The binder covers a patch of Treponema sp. dihydrofolate reductase where helices meet loops, a surface rich in lysine, arginine and proline. The binder is an 84-residue minibinder that faces this patch mainly with its β-strands.

Target sequence: MKKVFLIAAYAHNHVIGSNGSIPWNIPGEQSRFRKLTTGNVVIMGRKTFDEIFQKLKKPLPGRINIIISKTKTYSDIDCYTFSTLKEAVDFSIKEFPEKNIFISGGESLYKEGISLAEKLFLTEIDLDVEGDVFFPKFCENDYEKIIEEEFTKPVSYRYLTYTRLS

Starting binder: DEPFDYVFIEARTTSDSGDPLYVLVEVWRNSDDPSLYTQLLEAFNEDTTEQVSETVYIVASLSEVLEKLREQFGDFVITDIIRQ

Predicted structure:
Amino acid sequence: MKKVFLIAAYAHNHVIGSNGSIPWNIPGEQSRFRKLTTGNVVIMGRKTFDEIFQKLKKPLPGRINIIISKTKTYSDIDCYTFSTLKEAVDFSIKEFPEKNIFISGGESLYKEGISLAEKLFLTEIDLDVEGDVFFPKFCENDYEKIIEEEFTKPVSYRYLTYTRLS
Amino acid sequence: DEPFDYVFIEARTTSDSGDPLYVLVEVWRNSDDPSLYTQLLEAFNEDTTEQVSETVYIVASLSEVLEKLREQFGDFVITDIIRQ
């Protein structure tokens, strides 16, 4: 639990995806994801992983890739597959005790994973975008909120860390 | 040039037209020839977020990674680097 984190970026209207893709392109946010997750475990849903694999022809380099899918497995690919988030987290704690664990989306994993995460590393983007996938609403009063950095270009956005109070 | 498994580079530069560019570089071992590396180089206009280029190179060393950056962009400033 103390090493389980969640990482996400979402628009002002809580959109995280549109038609199977991310509807913005903020290079600083892409860099932040790499800086936080490199050397660690990343747990993601099947659709999120398939988008990465289509572009790179491999899992995210420099990370332990864990994919949540009830139906699909990946032969000859350097990743782990589990049918549930709990199995993936339990495996990660056991097999990689010195690594942090980042729950990285999509929507269903965020919804389930918020309750497991000690910290939420969130990027809030001041855009209203059309989309069909949303970051779940959560009770902010359960967390200490810190605004780590704020930017005004290319649009207003900020890095937030929510640390669970108990 | 010591071997590595993965490198990430964040850099800043300016285009020939004066636009500020944000450059992200990922380098990993090539799946067809593990003695070589695949380098993905993405450049974005920092003000507009428009991706202005996406280039893939096959390189043999970190020195070549930096050489490709210099060939494509001229002078640049590395603002962060992660190496495994």

All structures and binding outcomes here are predicted, not measured. Each substitution is made in the binder and compared with the working design, the best variant so far.

## Trial 1: Y6Q

Problem: Binder Tyr6, on the first strand, rests against target Thr38, Pro61 and Gly62 and hydrogen-bonds to Arg63. Should Y6Q go forward into affinity maturation?

Solution: No; predicted binding is far weaker. The variant cannot be placed reliably on the target, so its contacts are unknown. Glutamine probably cannot replace the ring's broad packing surface.

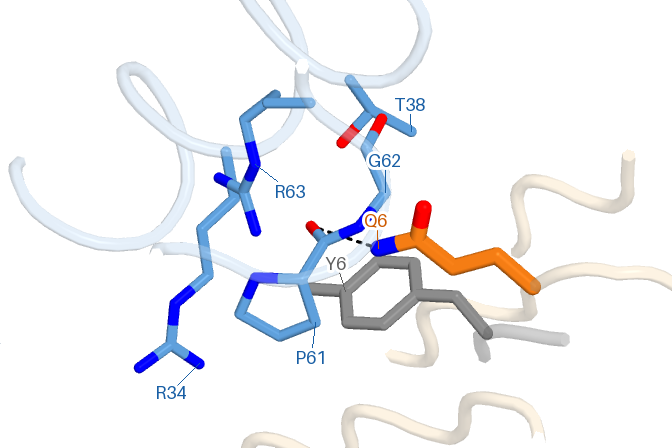
Y6Q near target Thr38, Pro61, Gly62 and Arg63, with the old side chain gray, the new one orange and target residues blue. Dashes in these pictures mark polar contacts in a single prediction; the discussion ignores those that don't recur across predictions.

## Trial 2: E26S

Problem: Binder Glu26, on the second strand, forms salt bridges with target Arg34 and Arg63. Does E26S compromise binding?

Solution: Yes, severely, according to the prediction. No dependable bound arrangement emerges. A small, neutral serine presumably leaves these arginines short of a countercharge.

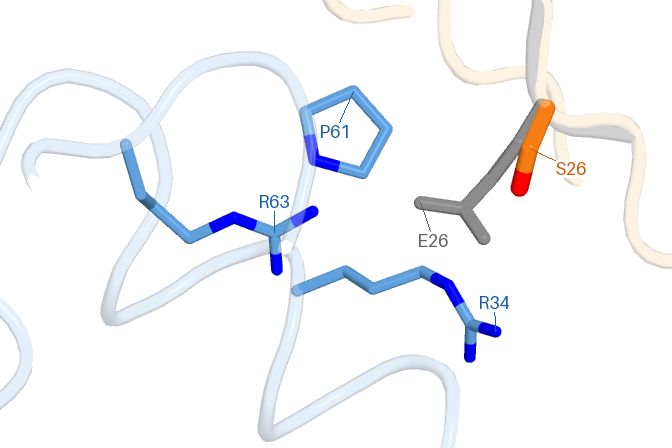
E26S overlaid on the working design's pose, near target Arg34, Pro61 and Arg63.

## Trial 3: Y22M

Problem: Binder Tyr22, on the second strand, lies against Pro27, Gly28 and Ser31 of a target helix. Would the Y22M variant outcompete the working design?

Solution: Yes, it is predicted to, and Y22M is carried forward. Methionine still touches target Pro27 and Gly28 but leaves Ser31. Its flexible, nonpolar chain may fit the helix better than a bulky ring.

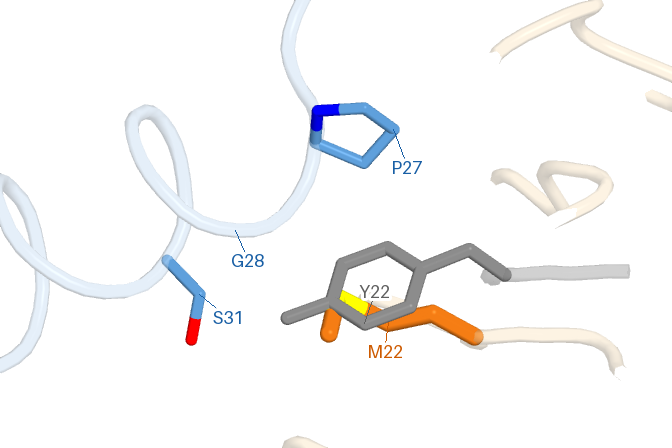
Y22M beside target Pro27, Gly28 and Ser31.

## Trial 4: R29T

Problem: Binder Arg29, on the second strand, has no consistent contact with the target. Does R29T strengthen binding?

Solution: No, computed binding is much weaker, and the binder's placement becomes uncertain. Direct contacts do not explain this; the arginine might support the binder's own structure.

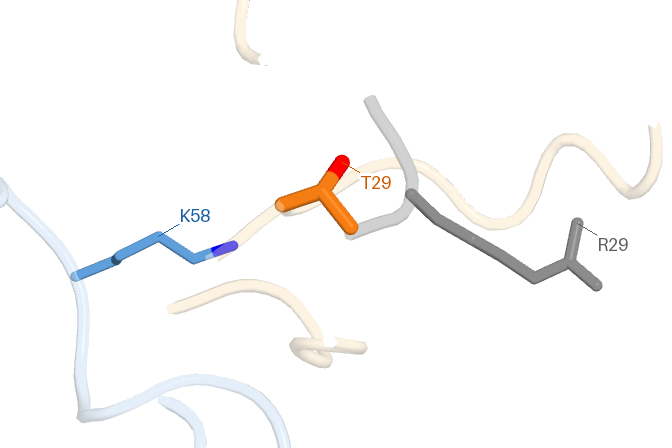
R29T overlaid on the working design's pose, with target Lys58.

## Trial 5: E26D

Problem: Binder Glu26 lies along target Arg34 and pairs with its charge and that of Arg63. Should E26D, which shortens the acid by one carbon, go forward?

Solution: No; in this design it is predicted to undermine binding badly, and no trustworthy complex results. The charge is preserved, so shorter reach may be the difficulty in this particular sequence context.

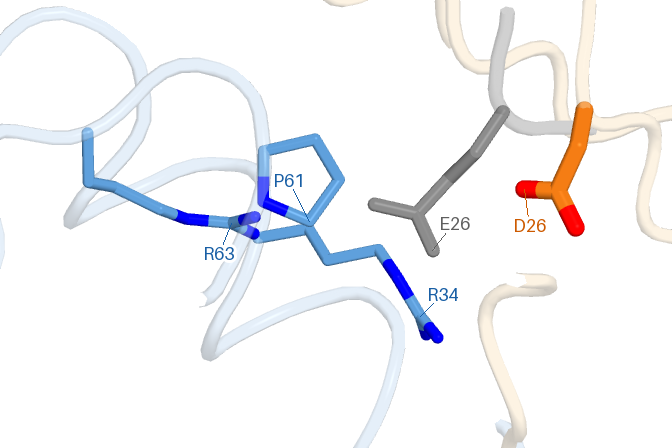
E26D overlaid on the working design's pose, near target Arg34, Pro61 and Arg63.

## Trial 6: T49G

Problem: Binder Thr49, in a loop, hydrogen-bonds with target Asn25 and touches Pro27 and Pro154. Does T49G compromise binding?

Solution: No, it is a large predicted improvement and joins the working design. Gly49 retains only a hydrogen bond from its backbone to target Asn25, while binder Asp47 now packs against target Lys153. Glycine's flexibility may let the loop settle more favorably.

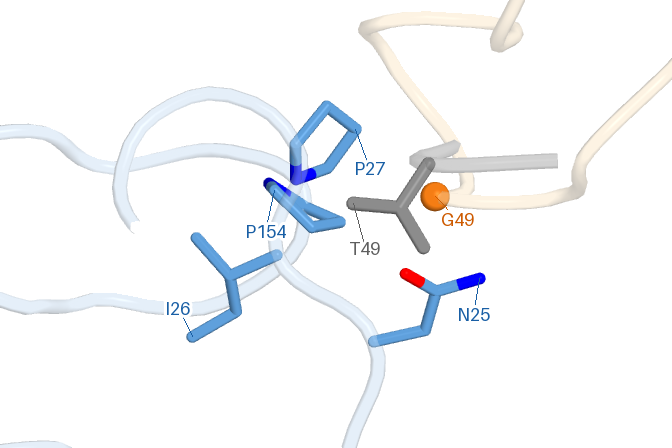
T49G near target Asn25, Pro27 and Pro154.

## Trial 7: D47E

Problem: Binder Asp47, in the same loop, rests on target Lys153 and forms a salt bridge with it. Would the D47E variant outcompete the working design?

Solution: Plausibly not; they are modelled as evenly matched, so Asp47 stays. Glutamate loses the packing but keeps the salt bridge, which may be what counts.

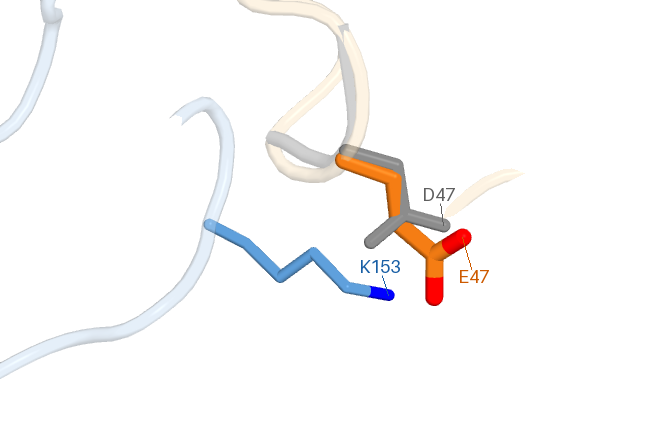
D47E beside target Lys153.

## Trial 8: E26D

Problem: Binder Glu26 still pairs with target Arg34 and Arg63. With T49G now present, does E26D strengthen binding?

Solution: Yes, predicted binding strengthens, and E26D is kept. Asp26 retains the packing and salt bridge with target Arg34 but releases Arg63, and binder Glu10 stops packing against target Lys35. These losses do not explain the gain. Only T49G distinguishes this from trial 5, so the altered loop may permit a seating that suits the shorter acid.

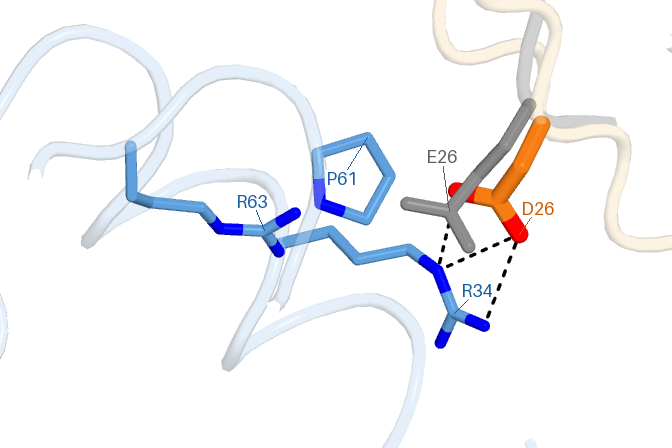
E26D near target Arg34, Pro61 and Arg63.

## Trial 9: F44N

Problem: Binder Phe44, on the third strand, covers target Asn25 and Pro27. Should F44N go into affinity maturation?

Solution: It is optional; predicted binding hardly changes, and Phe44 remains. Asparagine touches target Pro27 and hydrogen-bonds to Asn25, perhaps offsetting the loss of the ring.

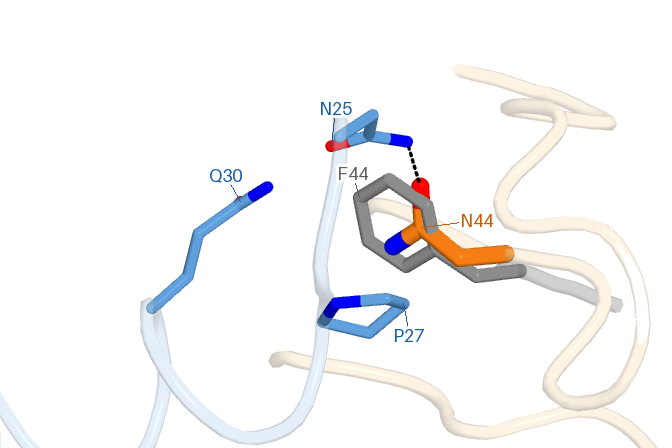
F44N near target Asn25, Pro27 and Gln30.

## Trial 10: W28K

Problem: Binder Trp28, on the second strand, leans on target Lys58 and Pro61. Does W28K compromise binding?

Solution: Yes, computed binding weakens, so Trp28 stays. The new lysine touches target Lys58 but not Pro61, and binder Asp26 loses its packing against target Arg34. Repulsion between the neighboring lysines probably adds to the cost of removing the ring.

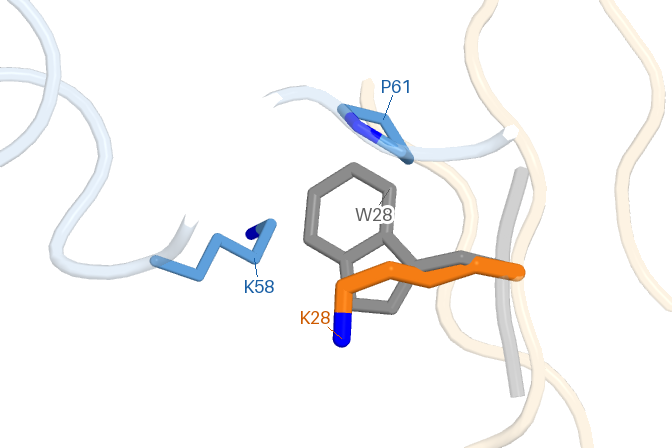
W28K beside target Lys58 and Pro61.

## Trial 11: M22L

Problem: Binder Met22 sits against target Pro27 and Gly28. Would the M22L variant outcompete the working design?

Solution: Probably not; the predictions are about level, and Met22 is retained. Leucine reaches only target Pro27, suggesting that nonpolar contact with the proline suffices.

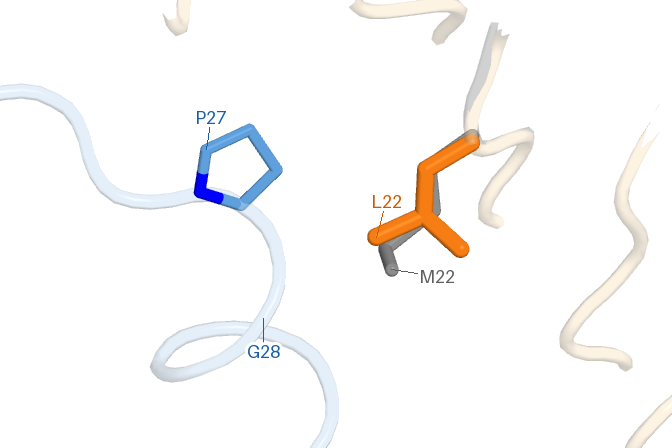
M22L beside target Pro27 and Gly28.

## Trial 12: D47E

Problem: Binder Asp47 still touches target Lys153 and pairs with its charge. With E26D in place, does D47E strengthen binding?

Solution: No, modelled binding stays about the same, and Asp47 remains. Glutamate preserves both packing and salt bridge this time, so either acid appears adequate.

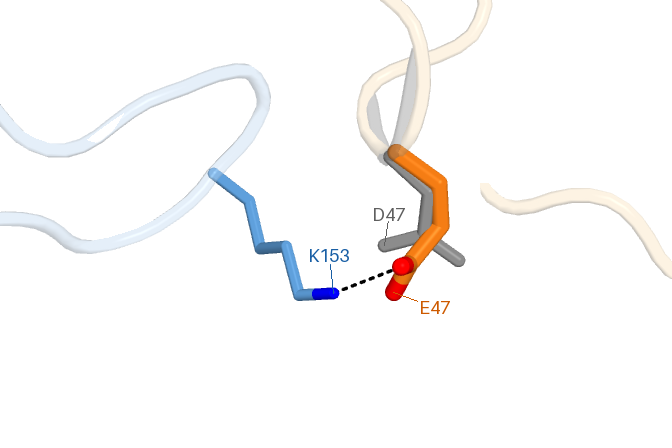
D47E next to target Lys153.

## Trial 13: Q84N

Problem: Binder Gln84, ending the fifth strand, contacts target Thr38. Should Q84N go forward?

Solution: It is optional; binding is expected to be similar, and Gln84 stays. Asparagine keeps target Thr38, touches Gly62 and hydrogen-bonds to that glycine's backbone. At the chain's end, such a bond may merely replace one with water.

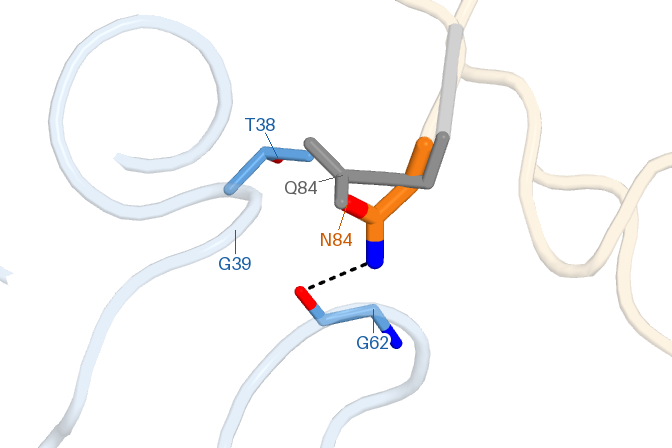
Q84N near target Thr38, Gly39 and Gly62.

## Trial 14: L24R

Problem: Binder Leu24, on the second strand, fits against target Gln30. Does L24R compromise binding?

Solution: Yes, predicted binding falls sharply, so Leu24 is retained. Arginine hydrogen-bonds to target Gln30 and the Pro27 backbone but presses against the like-charged Arg34. Binder Glu42 loses its salt bridge to target Arg34, and binder Met22 loses contact with target Gly28. Repulsion and disturbed neighbors likely outweigh the new bonds.

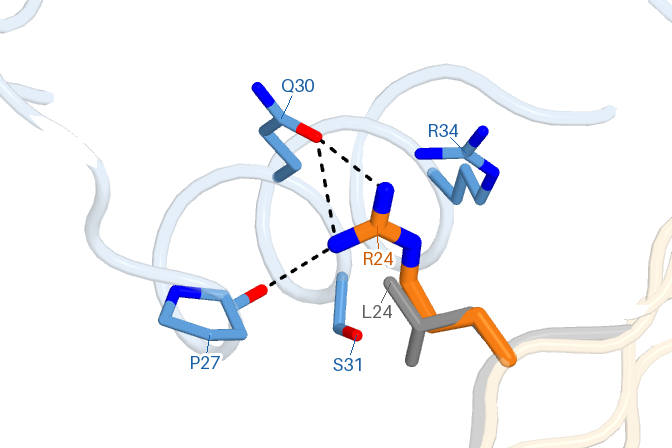
L24R among target Pro27, Gln30, Ser31 and Arg34.

## Trial 15: E10L

Problem: Binder Glu10, on the first strand, hydrogen-bonds to target Ser31 and forms a salt bridge with Lys35. Would the E10L variant outcompete the working design?

Solution: No, it is expected to lose, and Glu10 stays. Leucine only grazes target Ser31, and binder Met22 slips off target Gly28. The likely cause is that a hydrocarbon side chain can supply neither polar interaction.

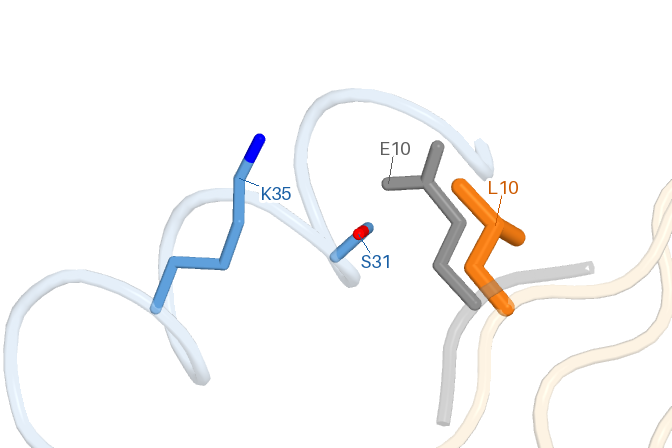
E10L beside target Ser31 and Lys35.

## Trial 16: P20E

Problem: Binder Pro20, on the second strand, makes no lasting contact with the target. Does P20E strengthen binding?

Solution: No, computed binding is about the same, and Pro20 remains. Glutamate also finds no regular partner, and binder Asp47 stops packing against target Lys153 without evident cost. The added charge is probably too distant to help.

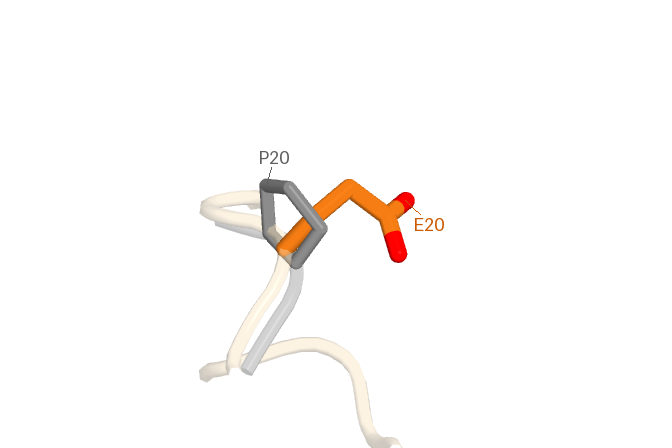
P20E, with no target residue close enough to be drawn.

## What the target wants

The best design overall carries Y22M, E26D and T49G. Its interface is confidently modelled, and it is predicted to bind far better than the starting binder.

Final binder: DEPFDYVFIEARTTSDSGDPLMVLVDVWRNSDDPSLYTQLLEAFNEDTGEQVSETVYIVASLSEVLEKLREQFGDFVITDIIRQ

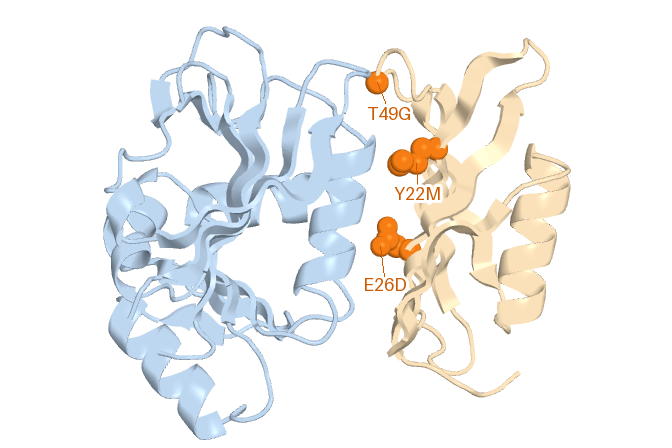
The final complex, with the target pale blue, the binder pale orange and the side chains that differ from the start as orange spheres.

The predictions favor acids facing the target's basic residues: binder Glu10 at target Lys35, Asp26 at target Arg34, and either acid at position 47 beside target Lys153. Aspartate beats glutamate at position 26 only once Gly49 is present, and that loop glycine gives the largest single predicted gain.

They also favor the binder's aromatic Tyr6 and Trp28 around target Pro61, leucine at position 24 against target Gln30, and methionine or leucine at position 22 against target Pro27. Binder positions 44 and 84 tolerate asparagine. Binder Phe8, Glu42, Asp80 and Ile82 also line the interface, though their importance is untested.

The predictions argue against placing positive charges beside target Arg34 or Lys58, removing the acids at binder positions 10 and 26, or trading Tyr6 for glutamine. They also favor keeping binder Arg29, despite its lack of regular contact with the target.